Interface mutations in a minibinder designed against a NUDIX pyrophosphatase

The target was a NUDIX pyrophosphatase from Ignavibacteria, or possibly one domain of it: MELNASMIEAHIYRKKNDKIEFLLLKRGEKANYPGIWQMVTGKVKKNENAFETVLREVKEETNLIAEKLFVVPNVNSFYSIADDKVNFVPVFLCLVDEDDEVKISKEHCKFRWVSKAKAKKMVAWTGQQKSLDIIYSYLTKKENQIRFVEIK

The starting design was a 93-residue helical minibinder: GLNEEVAEILKELYKEVQKAPASELFNVLLEYKHILVEHARDAGDDSVAETLESLVDNAMSSVQYDDDPKRARHFAEVSVQAMIKAFEQAAKQ

In silico complex, binder last:
Amino acid sequence: MELNASMIEAHIYRKKNDKIEFLLLKRGEKANYPGIWQMVTGKVKKNENAFETVLREVKEETNLIAEKLFVVPNVNSFYSIADDKVNFVPVFLCLVDEDDEVKISKEHCKFRWVSKAKAKKMVAWTGQQKSLDIIYSYLTKKENQIRFVEIK
Amino acid sequence: GLNEEVAEILKELYKEVQKAPASELFNVLLEYKHILVEHARDAGDDSVAETLESLVDNAMSSVQYDDDPKRARHFAEVSVQAMIKAFEQAAKQ
């Protein structure tokens, strides 16, 4: 059994009018998995660590720059039967300026800023839904905020 | 019973996986996740529904992170076959 950690999951949020909103992107009609809504994901490149990948993918896919970057205390995992690998996907959170303009890449056709509840209904994968619950709990409960590890 | 019914739906999923373009395999798995979970919940079996959600999510993840169309199809086929075998075996008990 082989272990593989070559992917990241990155959630982008803003605070606007005292509301927390998450950015979702809709995959374009010519992309693989067309029409699926998701947060930013991507592959770690040779000579990148995971949080460097997050910053690169967020910039490439949305044109946004993270003002703050956090490690979320959740790692999504799955076993791939066909190649006998356990895959690990670390989860990150990016705070962006409420006024920054999203410019999506050609891999996507739409974007939306949505509430946590709506984001959870829109994403396809249960592990990503769990990540949203964990993130929202930490962002809204003072006793949990110290558990987010900020990358400076 | 429910396990036999689930196995039959999974066999339909297998046929759809075989004919769909590789770029659509995630979407096919997602559609059948909803069908399978709803079927189990309509039968009143939340435990089977949760099991199906987890198993199909694993298949979706394996397909999502593979850029090779032949490997993605292989992952989807092997995953669905394993699910079919599990539910057929459960239906015999």

The site on the target combined strand residues (including M7, I36, Q38, T41, K43, F78 and V89) with three loop segments: N32 to P34, I81 to D83, and A124 to W125, just ahead of the helical T126. In the starting design, helix 2 of the binder laid F26 and N27 against target Y33 and I36. Helix 3 placed D57, M60 and S61 around target W125 and rested Y65 on the strands, while helix 4 met target I81 to D83. Binder D67 and R71 formed salt bridges with target K43 and D83, respectively.

All structures and effects described here were computed from predicted models of the interface, not measured. Each mutant was made from, and compared with, the best design at that point, termed the reference. Mutations always refer to the binder.

1. Q64->W, in helix 3, gave a large predicted gain in binding. The glutamine had only grazed target Y33, Q38, T41 and Q128. The tryptophan packed against target R27, Y33, I36, Q38 and W125 and hydrogen-bonded to T41, which binder Y65 now also contacted. The broad indole ring probably filled an underused space between the target's aromatic side chains. This mutant became the reference.

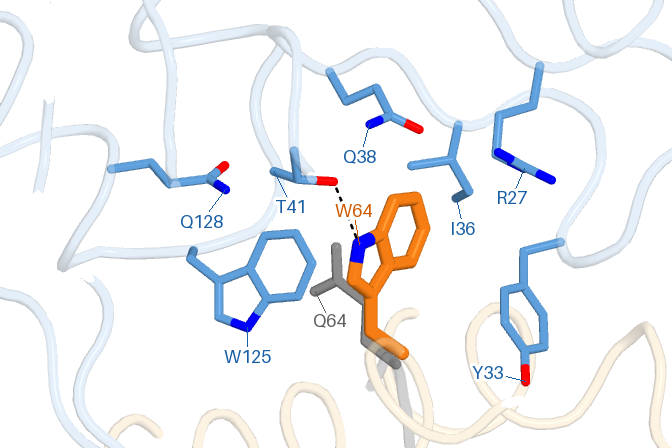
Q64->W is shown with the old side chain in gray, the new one in orange and target residues in blue, including R27, Y33, Q38, T41 and W125. In every panel, a dashed line is a polar contact in that particular model; the description keeps to bonds found in a majority of the models.

2. A72->M, in helix 4, reduced predicted binding. The alanine had lain at the margin of target Y33, and the longer methionine made only glancing contact with target N32 and Y33. Binder E24 gained packing on target P34, and binder W64 a backbone hydrogen bond to target Y33, but packing was lost between binder V63 and target Y33 and between binder W64 and target R27. The extra bulk may have disturbed its neighbours without gaining a firm hold of its own.

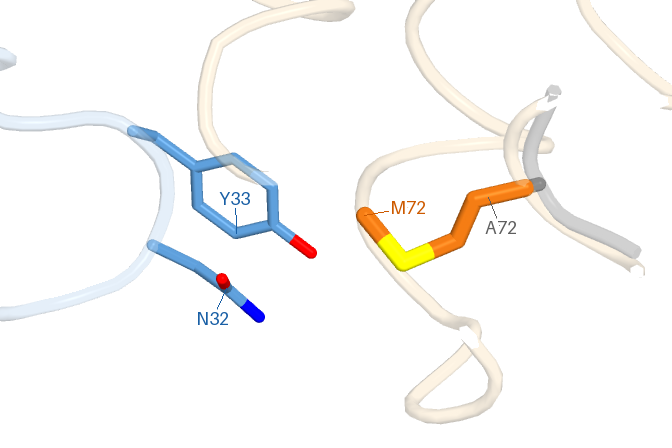
A72->M is shown beside target N32 and Y33.

3. F26->H/N58->S/S61->Q/D67->E was predicted to be damaging. In helix 2, the histidine hydrogen-bonded to target W125 but gave up target A124. In helix 3, S58 no longer packed on target F78, and Q61 lay against target W125 without the serine's hydrogen bond. In the following loop, E67 lost the salt bridge to target K43 despite retaining the charge. Binder M60 also left target A124, and binder Y65 lost its backbone hydrogen bond to target K43 while gaining contact with W125. No single mutation could be blamed.

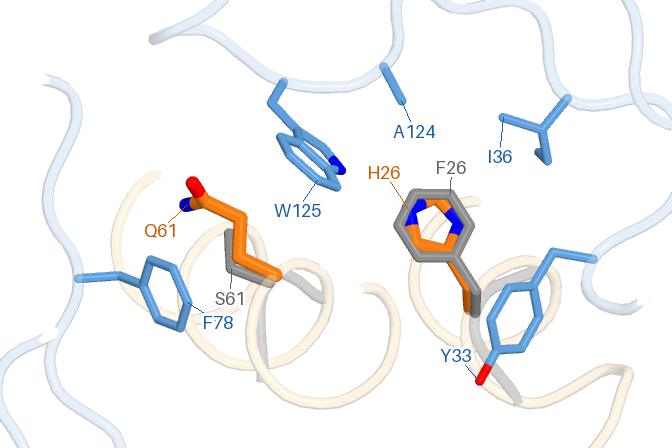
F26->H and S61->Q are shown with target Y33, I36, F78, A124 and W125.

4. F26->Y was expected to give a weaker binder. The phenylalanine had touched target Y33, I36, A124 and W125, whereas the tyrosine kept only Y33 and I36. Binder M60 also lost its packing on target A124 and W125, and binder S61 exchanged its hydrogen bond to W125 for simple packing. The added hydroxyl seemed to fit poorly in this largely nonpolar corner, unsettling the adjacent contacts of helix 3.

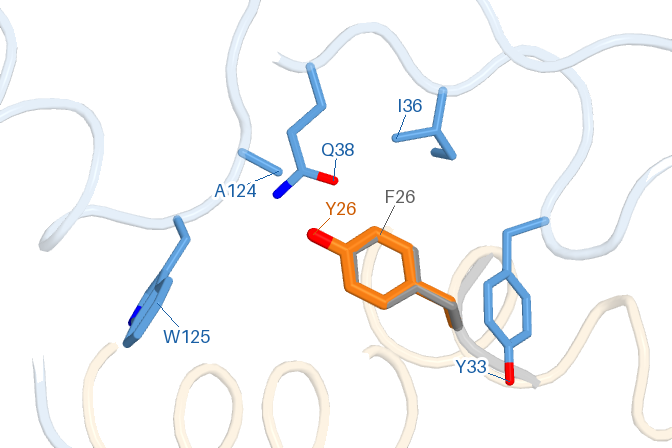
F26->Y is shown among target Y33, I36, Q38, A124 and W125.

5. N58->S left predicted binding essentially unchanged. The asparagine in helix 3 had rested on target F78, while the shorter serine only brushed F78 and Y79. That packing evidently contributed little, which suggested that this mutation alone did not account for the loss in mutant 3. The reference was retained.

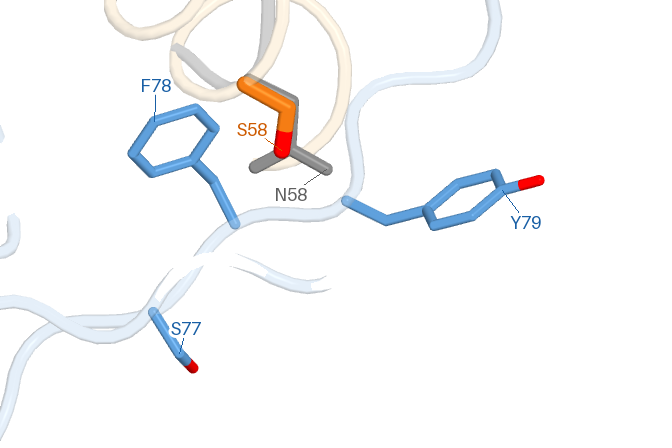
N58->S is shown next to target S77, F78 and Y79.

6. F26->M/W64->F/A72->F/F75->M produced a large predicted loss. F64 still met target R27, Y33, Q38 and W125, but lacked the tryptophan's contact with I36 and its hydrogen bond to T41. Binder Y65 also parted from target T41, and binder M26 did not reach target A124. In helix 4, F72 gained packing on target N32 and Y33, and M75 preserved the contacts with target A82 and D83. The smaller ring at position 64 was a plausible contributor, although its effect was not isolated.

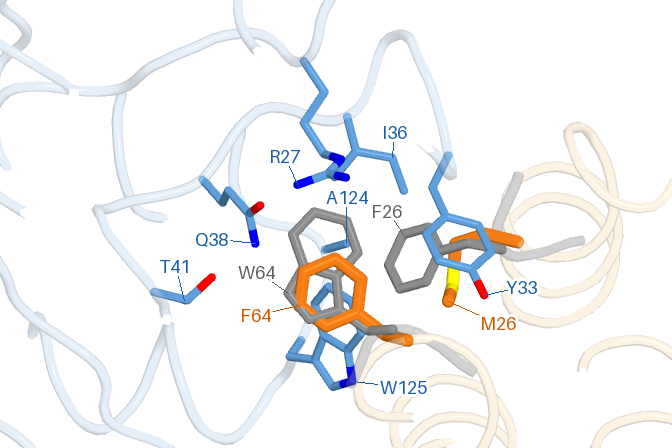
W64->F and F26->M are shown with target R27, Y33, I36, Q38, T41, A124 and W125.

7. With L25->K/W64->Y, predicted binding was reduced. The leucine in helix 2 had scarcely reached target Y33, and the lysine found no stable partner on the target. Y64 hydrogen-bonded to target Q38 and T41 and packed against Y33, T41 and W125, but no longer against R27, I36 or Q38. Binder Y65 again lost target T41. Polar bonds apparently did not replace the surface covered by the indole, though a charge at position 25 may have carried its own cost.

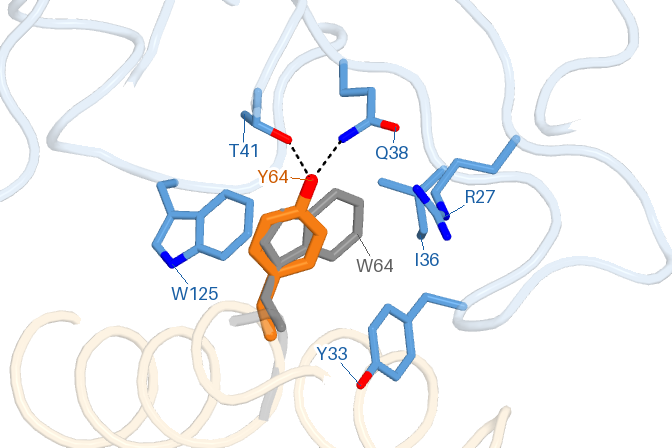
W64->Y is shown among target R27, Y33, I36, Q38, T41 and W125.

8. E24->K was predicted to be tolerated, with no clear change in binding. In the loop before helix 2, the glutamate had made marginal contact with target Y33, and the lysine instead leaned on target P34. Reversing the charge at this peripheral position appeared to matter little, and the mutation was not carried forward.

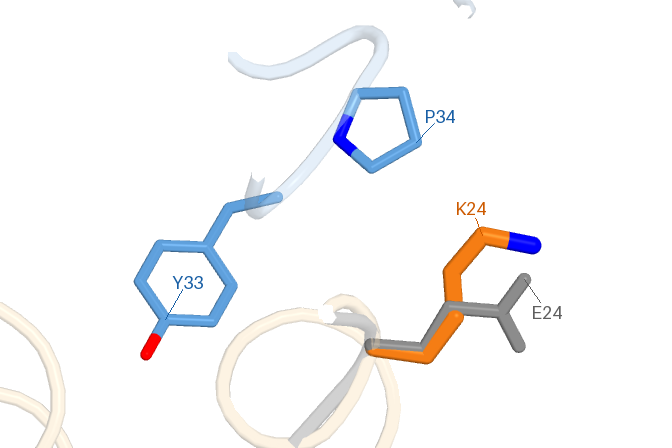
E24->K is shown beside target Y33 and P34.

9. N58->D/Y65->W, both in helix 3, improved predicted binding. D58 lay against target F78 as the asparagine had. W65 kept the tyrosine's packing on target M7, T41, F78 and V89 and its backbone hydrogen bond to K43, and extended the packing over G42 and K43. Binder W64 lost its hydrogen bond to target T41, so that bond appeared dispensable. Wider coverage of the strands by the larger ring was the likelier explanation, but neither mutation was tested alone. Both entered the reference.

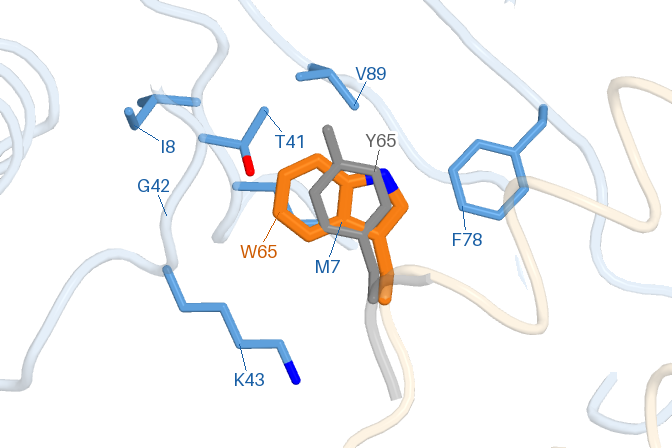
Y65->W is shown with target M7, T41, G42, K43, F78 and V89.

10. F26->D/S61->F was predicted to be severely damaging. The complex could not be modelled reliably, so no new contacts could be assigned. In the reference, binder F26 had sat among target Y33, I36, A124 and W125, and binder S61 had touched target F78 while hydrogen-bonding to W125. Burying a carboxylate among nonpolar groups, forcing a phenyl ring into a serine-sized space, or both could have disrupted the interface.

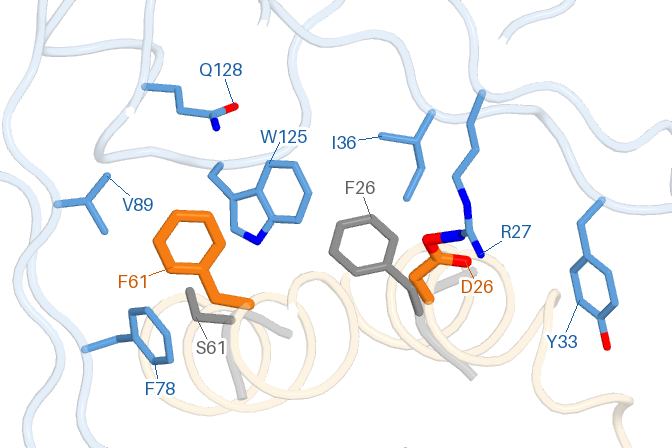
F26->D and S61->F are shown with target residues including Y33, I36, F78 and W125.

11. F75->H, in helix 4, was predicted to be advantageous. The histidine packed on target A82 and D83 just as the phenylalanine had, so its own contacts did not explain the gain. Elsewhere, hydrogen bonds appeared from binder E53 to target T126 and from binder S62 to target S80, although binder D57 lost its backbone hydrogen bond to target W125 and binder D66 approached the similarly charged target D83. A smaller, polar ring may have better suited this acidic loop. The mutant became the reference.

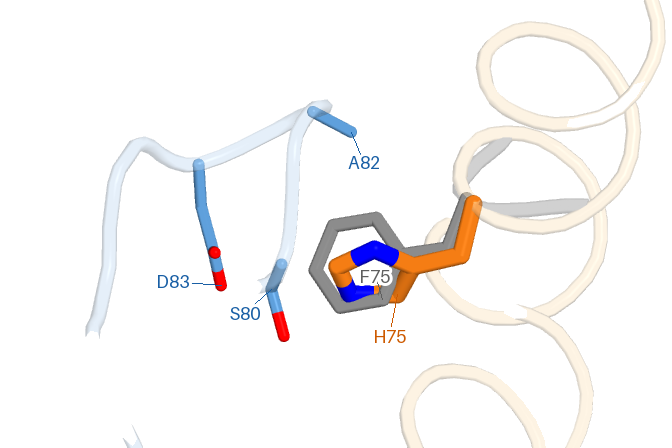
F75->H is shown next to target S80, A82 and D83.

12. S61->T led to a predicted loss. The threonine stayed against target F78 but made no hydrogen bond to target W125, and the hydrogen bond from binder E53 to target T126 gave way to packing. The added methyl group probably kept the hydroxyl from aligning with the target's indole. A tight space here would also fit the results with glutamine and phenylalanine, though those came with other mutations.

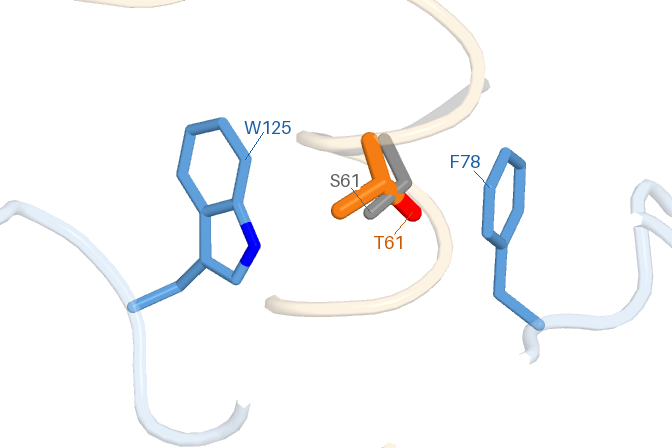
S61->T is shown with target F78 and W125.

13. The N27->K mutant was expected to be a weaker binder. In helix 2, the lysine preserved the asparagine's hydrogen bond to the backbone of target P34 and its contact with I36, but not its packing on Y33. Binder S23 lost both its contact with target N32 and its backbone pairing with target Y33, and the hydrogen bond from binder E53 to target T126 disappeared. The longer side chain may have eased the binder loop away from the target loop.

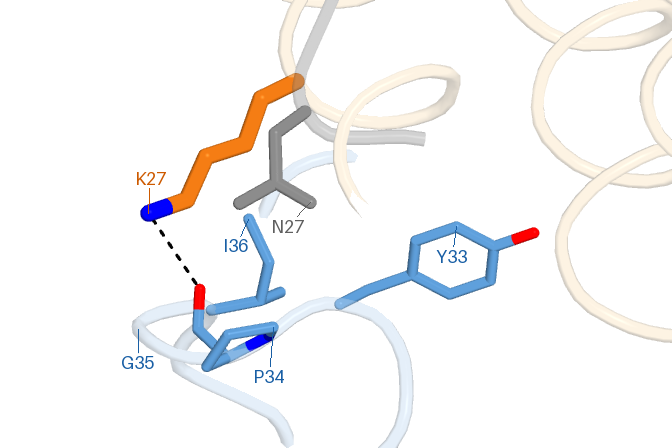
N27->K is shown alongside target Y33, P34, G35 and I36.

14. E24->H/F26->V/E53->D/A82->V yielded a predicted gain. Binder H24 settled on target P34, and V82 in helix 4 on target I81, where their predecessors had hardly engaged the target. D53 in helix 3 kept the hydrogen bond to target T126. V26 held target Y33 and I36 but not A124 or W125, as tyrosine had in mutant 4, yet here the contacts of binder M60 survived. Binder L30 replaced N27 against target I36, and binder D57 regained its backbone hydrogen bond to target W125 while losing a bond to the T126 side chain. Added packing at the edges may have helped, but the contributions could not be separated. All four mutations were carried forward.

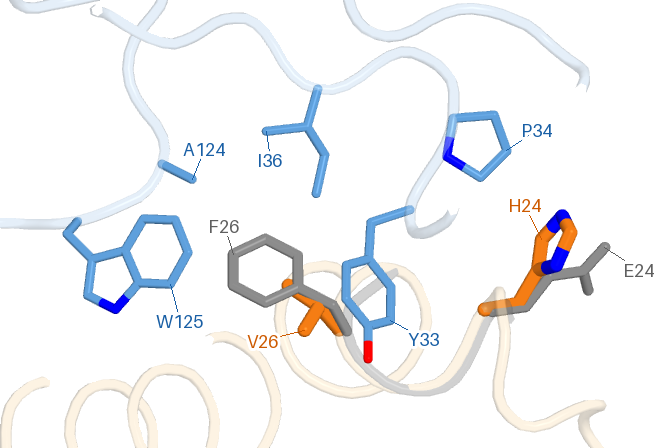
F26->V and E24->H are shown with target Y33, P34, I36, A124 and W125.

15. N27->V/D53->E/W65->R/A72->V greatly reduced predicted binding. R65 formed a salt bridge with target D83 and a hydrogen bond to N87, but lay near the positive target K85 and abandoned the tryptophan's packing on T41, G42, K43 and V89. Binder V27 packed along target Y33, P34 and I36 but could not hydrogen-bond to the P34 backbone. Binder E53 lost the bond to target T126, binder V72 remained at the fringe of target Y33, and binder M60 left target A124. Uncovering the strand surface was a likely cause, though not an isolated one.

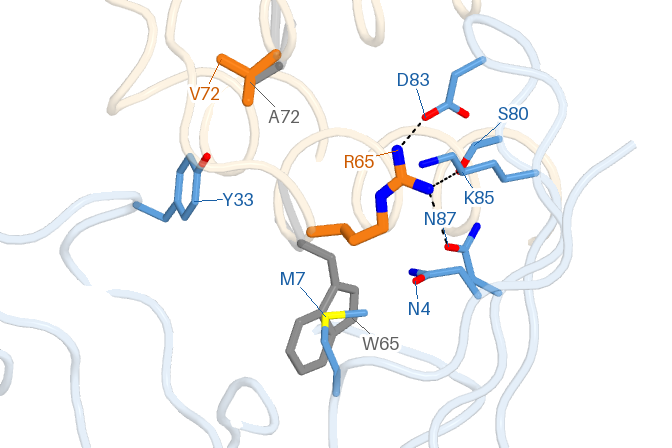
W65->R and A72->V are shown with target residues including M7, Y33, D83, K85 and N87.

The best design overall was mutant 14, which differed from the start by E24->H/F26->V/E53->D/N58->D/Q64->W/Y65->W/F75->H/A82->V. Its interface was modelled with confidence, and it was expected to be a much stronger binder than the starting design.

Its sequence was: GLNEEVAEILKELYKEVQKAPASHLVNVLLEYKHILVEHARDAGDDSVAETLDSLVDDAMSSVWWDDDPKRARHHAEVSVQVMIKAFEQAAKQ

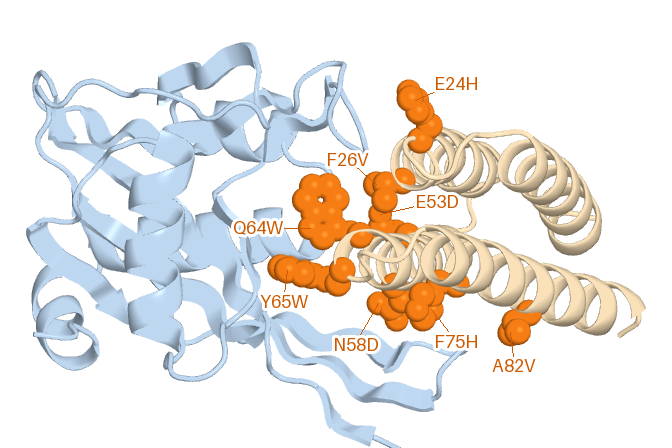
The whole final complex is shown with the target in pale blue, the binder in pale orange and the side chains that differ from the start as orange spheres.

Taken together, the predictions favored a binder anchored by adjacent tryptophans in helix 3: W64 between target Y33 and W125, and W65 across the strand surface around target M7, T41, F78 and V89. Beside them, the preferred arrangement had a small serine at 61 hydrogen-bonded to target W125, a methionine at 60 against target A124 and W125, and acidic residues at 53 and 57 near target T126 and at 67 near target K43. Helix 2 did best with a nonpolar phenylalanine or valine at 26 and an asparagine at 27 bonded to the target backbone. Helix 4 favored histidine over phenylalanine at 75 and accommodated valine at 82 against target I81, while positions 24 and 58 accepted several polar side chains.

The predictions disfavored tyrosine at binder position 26, lysine at 27, threonine at 61 and methionine at 72, each tested alone. With less certainty, because the mutations came in groups, they also argued against smaller rings at 64, arginine at 65, a charge at 26 and bulky residues at 61. Mutants that traded broad aromatic packing at 64 or 65 for new hydrogen bonds or a salt bridge were predicted to bind more weakly.